# Designing an antibody Fv against a death-on-curing family toxin

The target is a type II toxin-antitoxin system death-on-curing family toxin from *Marinihelvus fidelis*.

Target sequence: MRNRAVFYWLDKPEILAQQRLLIDIYGGAHGVLNEGALDSTLARPVNLNAYEGVDDPCRLAACYGYGFAKNHCFVDGNKRVALVTMDVFLGLHDLDLCASEPEAVAIILALCTDDLNEDELARWLRLNTRPLD

Starting Fv, numbered sequentially along each chain: VH: QVQLVQSGAEVKKPGSSVKVSCKASGYTFTSYKMNWVRQAPGQGLEWMGWIRPKYGLTYYNPKFKGRVTITADKSTSTAYMELSSLRSEDTAVYYCARLSITRDKNYWGQGTTVTVSS VL: DIVMTQSPDSLAVSLGERATINCRSSQSLLTISGIDFLEWYQQKPGQPPKLLIYKASTRASGVPDRFSGSGSGTDFTLTISSLQAEDVAVYYCFHQNNIPATFGGGTKVEIK

All structures and binding outcomes here are computed predictions, not measurements.

## VH Y55G/R103N

VH Y55G/R103N is predicted to weaken binding sharply relative to the starting design, our first reference. VH Tyr55 lies against the target's Val84 and Asp87 and hydrogen-bonds to the latter, while VH Arg103 forms a salt bridge with target Asp94. The design removes both ring and charge and yields no reliable pose, so their costs cannot be separated.

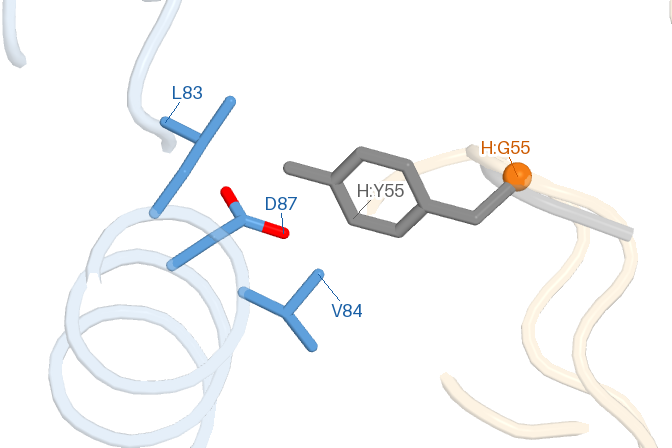
VH Y55G overlaid on the reference pose near target Leu83, Val84 and Asp87, with the old side chain gray, the new orange and the target blue. Here and below, any dashes link polar atoms that lie close in one sampled model; some don't hold up in repeat predictions, and the text doesn't count them.

## VL F37H

VL F37H makes a much poorer predicted binder. VL Phe37 rests against target Tyr8, and with histidine the complex cannot be placed with confidence. A smaller, more polar ring probably serves this aromatic contact badly.

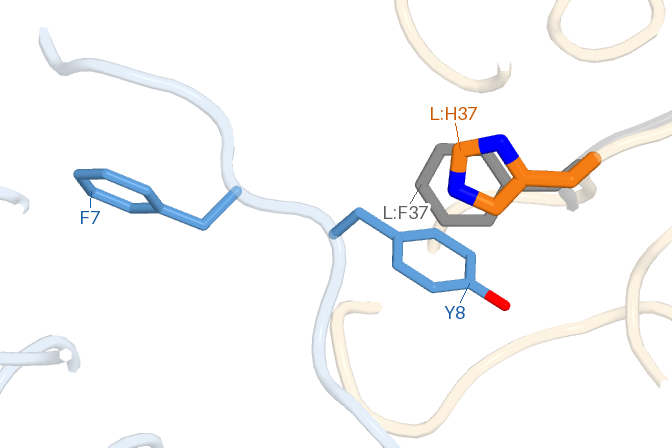
VL F37H beside target Phe7 and Tyr8.

## VL I32L/I99M

With VL I32L/I99M, the modelled interaction gets much stronger. In CDR-L1, VL Leu32 keeps isoleucine's contact with target Trp9 and trades Val46 for Asp11. In CDR-L3, VL Met99 just reaches target Glu14, where isoleucine had no stable partner.

Hydrogen bonds also appear from VL Ser33 to the target's Trp9 backbone and from VL Lys55 to its Tyr8, although VH Arg98 loses a salt bridge to target Asp133. Better seating of VL may explain the gain, but neither change is isolated. This design becomes the reference.

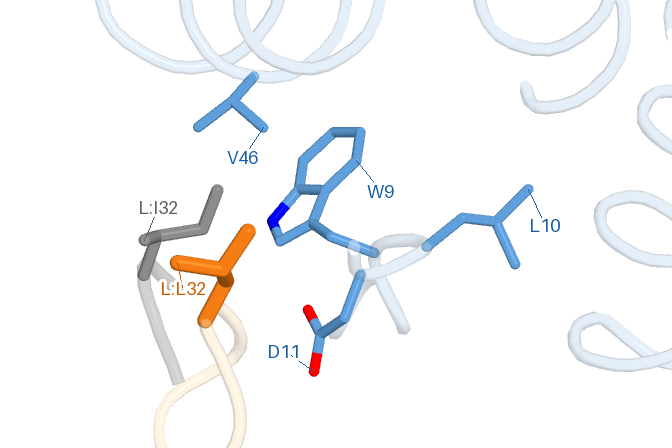
VL I32L with target Trp9, Leu10, Asp11 and Val46.

## VH K54N/T102I/K105F

VH K54N/T102I/K105F greatly weakens predicted binding. In the reference, VH Lys54 bridges the target's Asp87 and Asp96 and hydrogen-bonds to its Leu97 backbone. VH Thr102 bonds to the target's Leu92 backbone, while VH Lys105 only grazes Asp133. No dependable pose emerges, and any of the changes could be responsible.

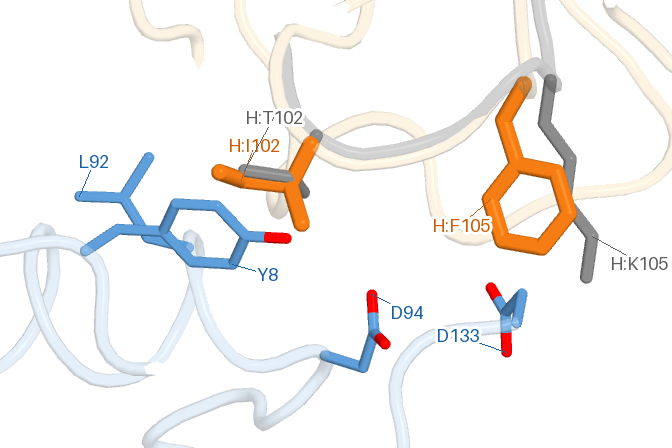
VH T102I and K105F overlaid on the reference pose, with target Tyr8, Leu92, Asp94 and Asp133.

## VH T28F/K54L, VL M99H

VH T28F/K54L with VL M99H is also a far poorer predicted binder, and its pose is uncertain. Previously, VH Thr28 bonded to target Asp133 through its backbone, and VL Met99 brushed target Glu14. I suspect VH Leu54 most, since it offers no charge to the target's aspartates, but the design does not test it alone.

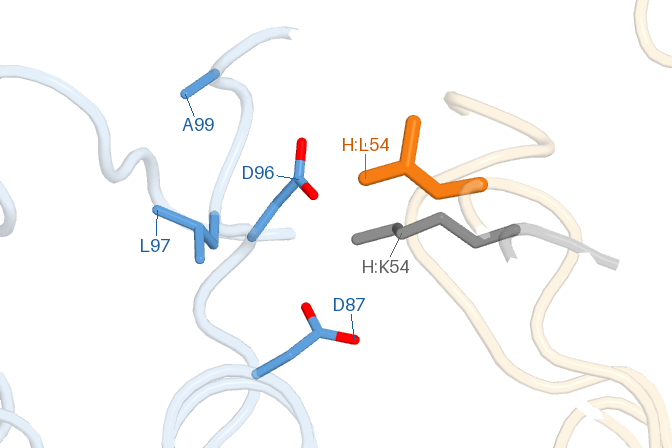
VH K54L among target Asp87, Asp96, Leu97 and Ala99.

## VH T102I

VH T102I by itself is predicted to weaken binding greatly. Isoleucine keeps the contact with target Tyr8 and adds Val6 and His93, but the hydrogen bond to the Leu92 backbone disappears. The Fv shifts, and VH Lys54 loses target Asp96. Threonine's small size and hydroxyl probably hold CDR-H3 in register.

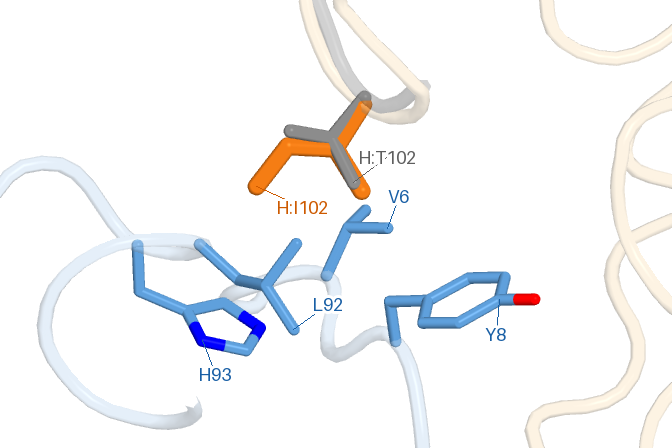
VH T102I with target Val6, Tyr8, Leu92 and His93, the old binder overlaid on the new pose.

## VH R103Y

The modelled interaction gets much weaker with VH R103Y. Tyrosine still lies against target Asp94 but cannot form arginine's salt bridge, and VH Lys54 again loses target Asp96. Leaving Asp94 without a replacement positive partner is a plausible cause.

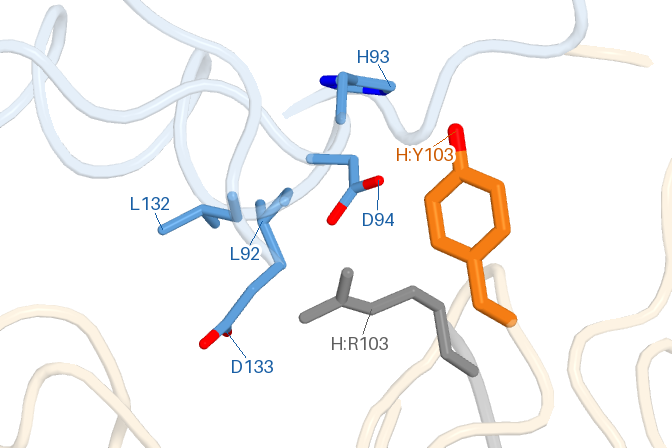
VH R103Y near target Leu92, His93, Asp94, Leu132 and Asp133.

## VL K55W

VL K55W gives a much poorer predicted binder. This CDR-L2 lysine hydrogen-bonds to target Tyr8, whereas tryptophan leans on Val6 instead. The pose moves and VH loses polar contacts with target Asp96 and Asp133, suggesting that a bulky ring is no substitute for the slender donor.

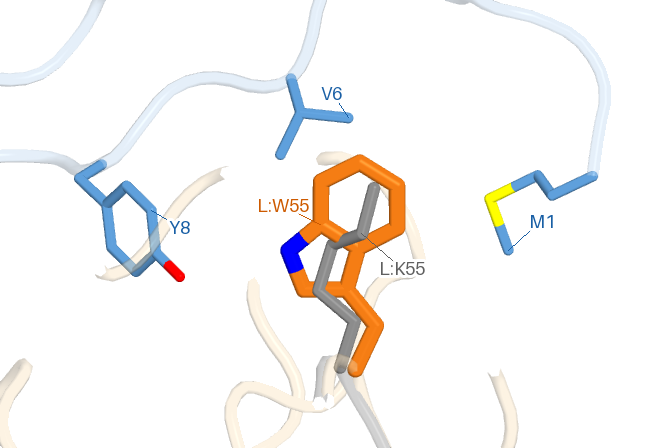
VL K55W near target Met1, Val6 and Tyr8, the old binder overlaid on the new pose.

## VH S31W/T102M, VL I35V

VH S31W/T102M with VL I35V weakens predicted binding severely. VH Trp31 keeps serine's hydrogen bond to target Asp96 and adds packing there and on Leu132. VH Met102 spreads over the target's Val6, Phe7, Tyr8 and His93 but loses the Leu92 backbone bond, and VL residue 35 moves from target Tyr8 to Val6. The shifted pose recalls VH T102I, though here the blame may be shared.

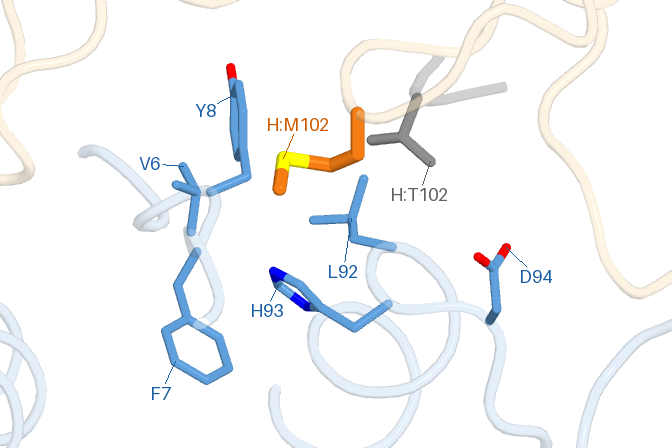
VH T102M with target Val6, Phe7, Tyr8, Leu92, His93 and Asp94.

## VL L32I/K55Q

With VL L32I/K55Q, the modelled interaction gets far weaker. The restored VL Ile32 contacts target Val46 instead of Trp9 and Asp11. VL Gln55 gives up the hydrogen bond to target Tyr8 and only skims Val6. The Fv shifts, and either change could have loosened its hold.

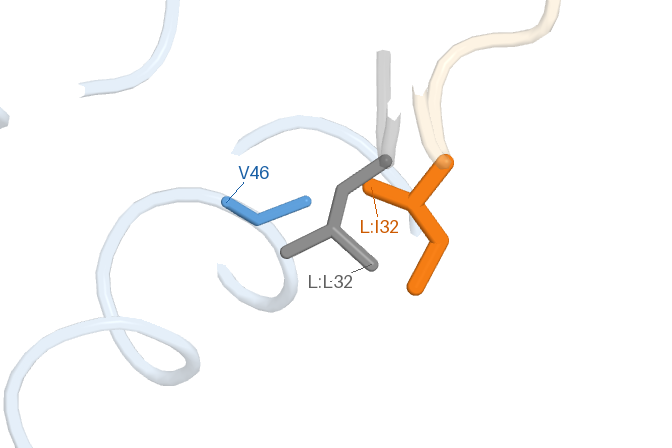
VL L32I beside target Val46, the old binder overlaid on the new pose.

## VH Y59G/R103V, VL N98L

VH Y59G/R103V with VL N98L is a much poorer predicted binder. VH Gly59 loses most of tyrosine's contact with target Leu21, and VH Val103 loses the Asp94 salt bridge. VL residue 98 swaps a marginal contact with target Glu14 for one with Pro13. The VH losses seem the likelier cause.

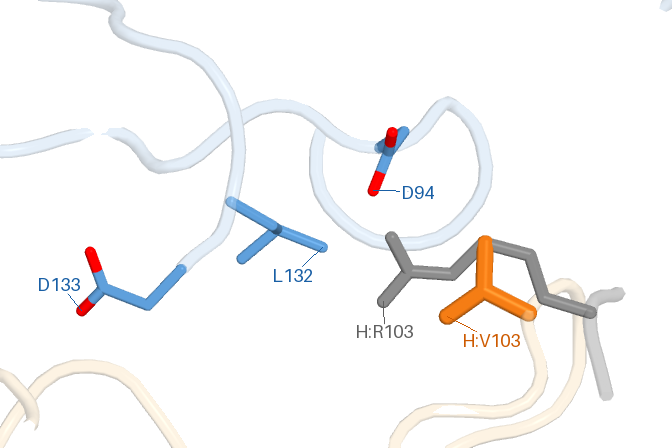
VH R103V near target Asp94, Leu132 and Asp133.

## VL S33G

VL S33G is predicted to weaken binding. Serine hydrogen-bonds to the target backbone at Phe7 and Trp9, while glycine hardly reaches Trp9, and VL Leu32 loses that residue too. The hydroxyl probably pins CDR-L1, and glycine may also make the loop more mobile.

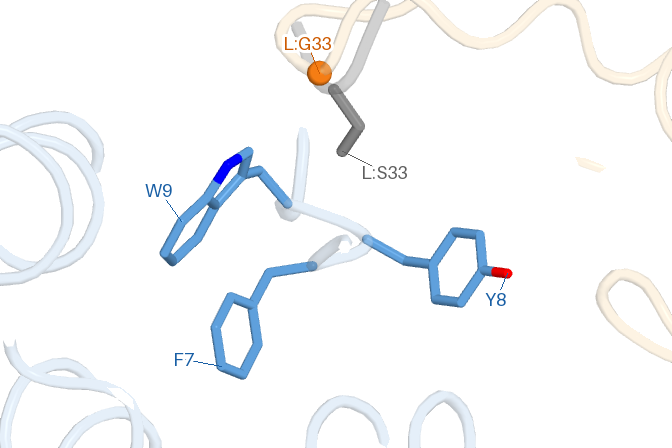
VL S33G alongside target Phe7, Tyr8 and Trp9.

## VH Y55L, VL K55V

The modelled interaction gets much weaker with VH Y55L and VL K55V. VH Tyr55 covers target Leu83, Val84 and Asp87 and bonds to Asp87, but leucine merely grazes Tyr26 and Val84. VL Val55 has no lasting contact in place of the bond to target Tyr8. Both changes remove a hydrogen-bond donor, and either could be costly.

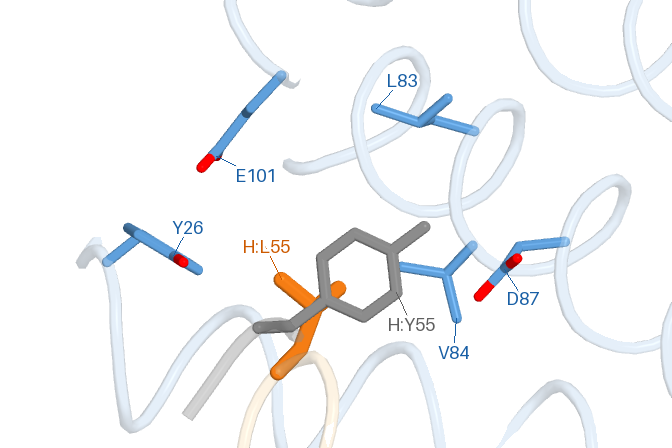
VH Y55L with target Tyr26, Leu83, Val84, Asp87 and Glu101.

## VH R52W

VH R52W is predicted to strengthen binding. This CDR-H2 arginine formed a salt bridge with target Asp87 in the starting design, but in the reference it only brushes Val88. Tryptophan lies against both residues, so a broad ring apparently uses the space better than an underused charge. The change is kept in the new reference.

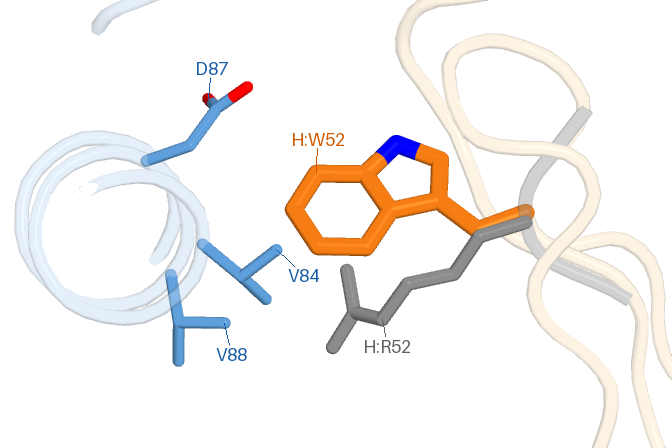
VH R52W with target Val84, Asp87 and Val88.

## VL F37Y/N98V/P100M

VL F37Y/N98V/P100M makes a better predicted binder. VL Asn98 only skimmed target Pro13, whereas valine nestles among Tyr8, Leu10, Glu14, Val88 and Leu92 and bonds to Glu14 through its backbone. VL Tyr37 keeps the contact with target Tyr8, and VL Met100, like the proline, has no steady partner.

Filling a largely hydrophobic pocket is the obvious explanation, although losing the proline could also help reshape CDR-L3. All three changes enter the reference.

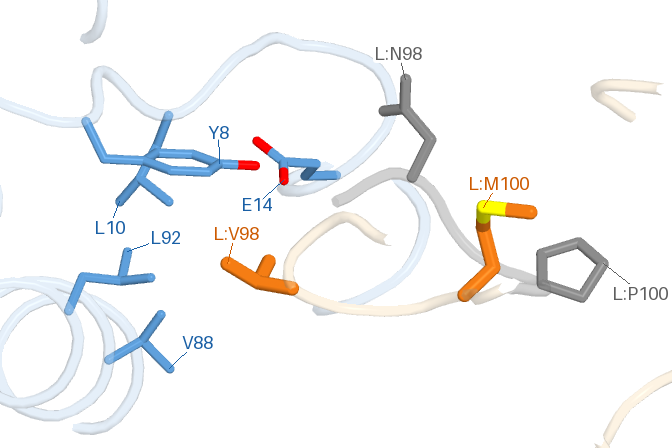
VL N98V and P100M with target Tyr8, Leu10, Glu14, Val88 and Leu92, the old binder overlaid on the new pose.

## VH T28E/R103F, VL V98T

VH T28E/R103F with VL V98T leaves predicted binding about the same. VH residue 28 stays peripheral, near target Arg130. VL Thr98 keeps most of valine's pocket, losing target Leu10 but adding a hydrogen bond to Glu14. VH Phe103 rests on target His93 and Asp94 without a salt bridge, but VH Lys105 now supplies one to Asp94, which may explain why losing arginine is tolerated here. The reference stands.

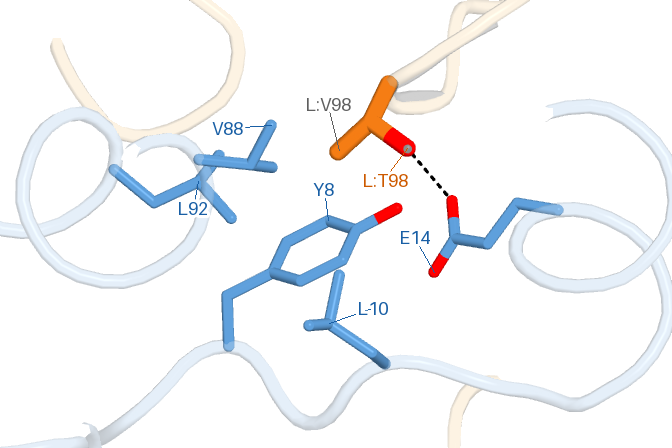
VL V98T among target Tyr8, Leu10, Glu14, Val88 and Leu92.

## The final design

The best design carries VH R52W and VL I32L/F37Y/N98V/I99M/P100M. It is a far better predicted binder than the start, with a confidently modelled interface in which VL Met99 now lies along target Glu14, Ala17, Gln18 and Leu21.

Final sequence: VH: QVQLVQSGAEVKKPGSSVKVSCKASGYTFTSYKMNWVRQAPGQGLEWMGWIWPKYGLTYYNPKFKGRVTITADKSTSTAYMELSSLRSEDTAVYYCARLSITRDKNYWGQGTTVTVSS VL: DIVMTQSPDSLAVSLGERATINCRSSQSLLTLSGIDYLEWYQQKPGQPPKLLIYKASTRASGVPDRFSGSGSGTDFTLTISSLQAEDVAVYYCFHQNVMMATFGGGTKVEIK

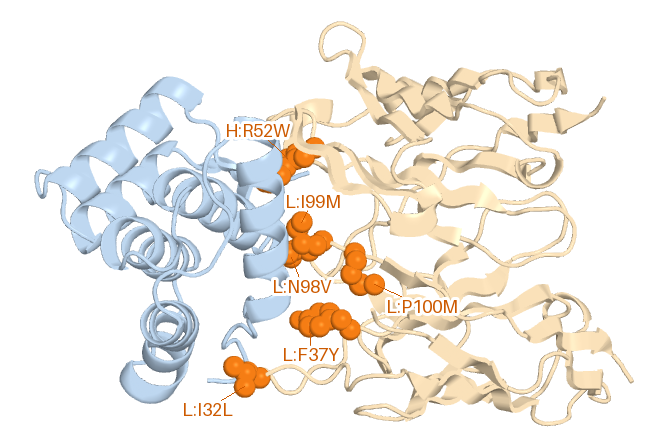
The final complex, target pale blue and binder pale orange, with side chains that differ from the start as orange spheres.

## What this target wants

The predictions favor positive charge opposite the target's aspartates: VH Lys54 for Asp87 and Asp96, and VH Arg103, or perhaps VH Lys105, for Asp94. They favor aromatics around target Asp87 and Val88, with tryptophan at VH 52 and tyrosine at VH 55, and a phenylalanine or tyrosine at VL 37 against target Tyr8.

A compact branched residue at VL 98 appears to suit the pocket lined by target Tyr8, Val88 and Leu92, with VL Leu32 and Met99 adding hydrophobic contact. Small hydroxyl side chains at VH 102 and VL 33 are favored for bonding to target backbone, as is lysine at VL 55.

The models argue against histidine at VL 37, leaving the aspartates unpaired, and trading those hydrogen-bond donors for glycine or hydrophobic bulk. The evidence is firmest where a change was tested alone.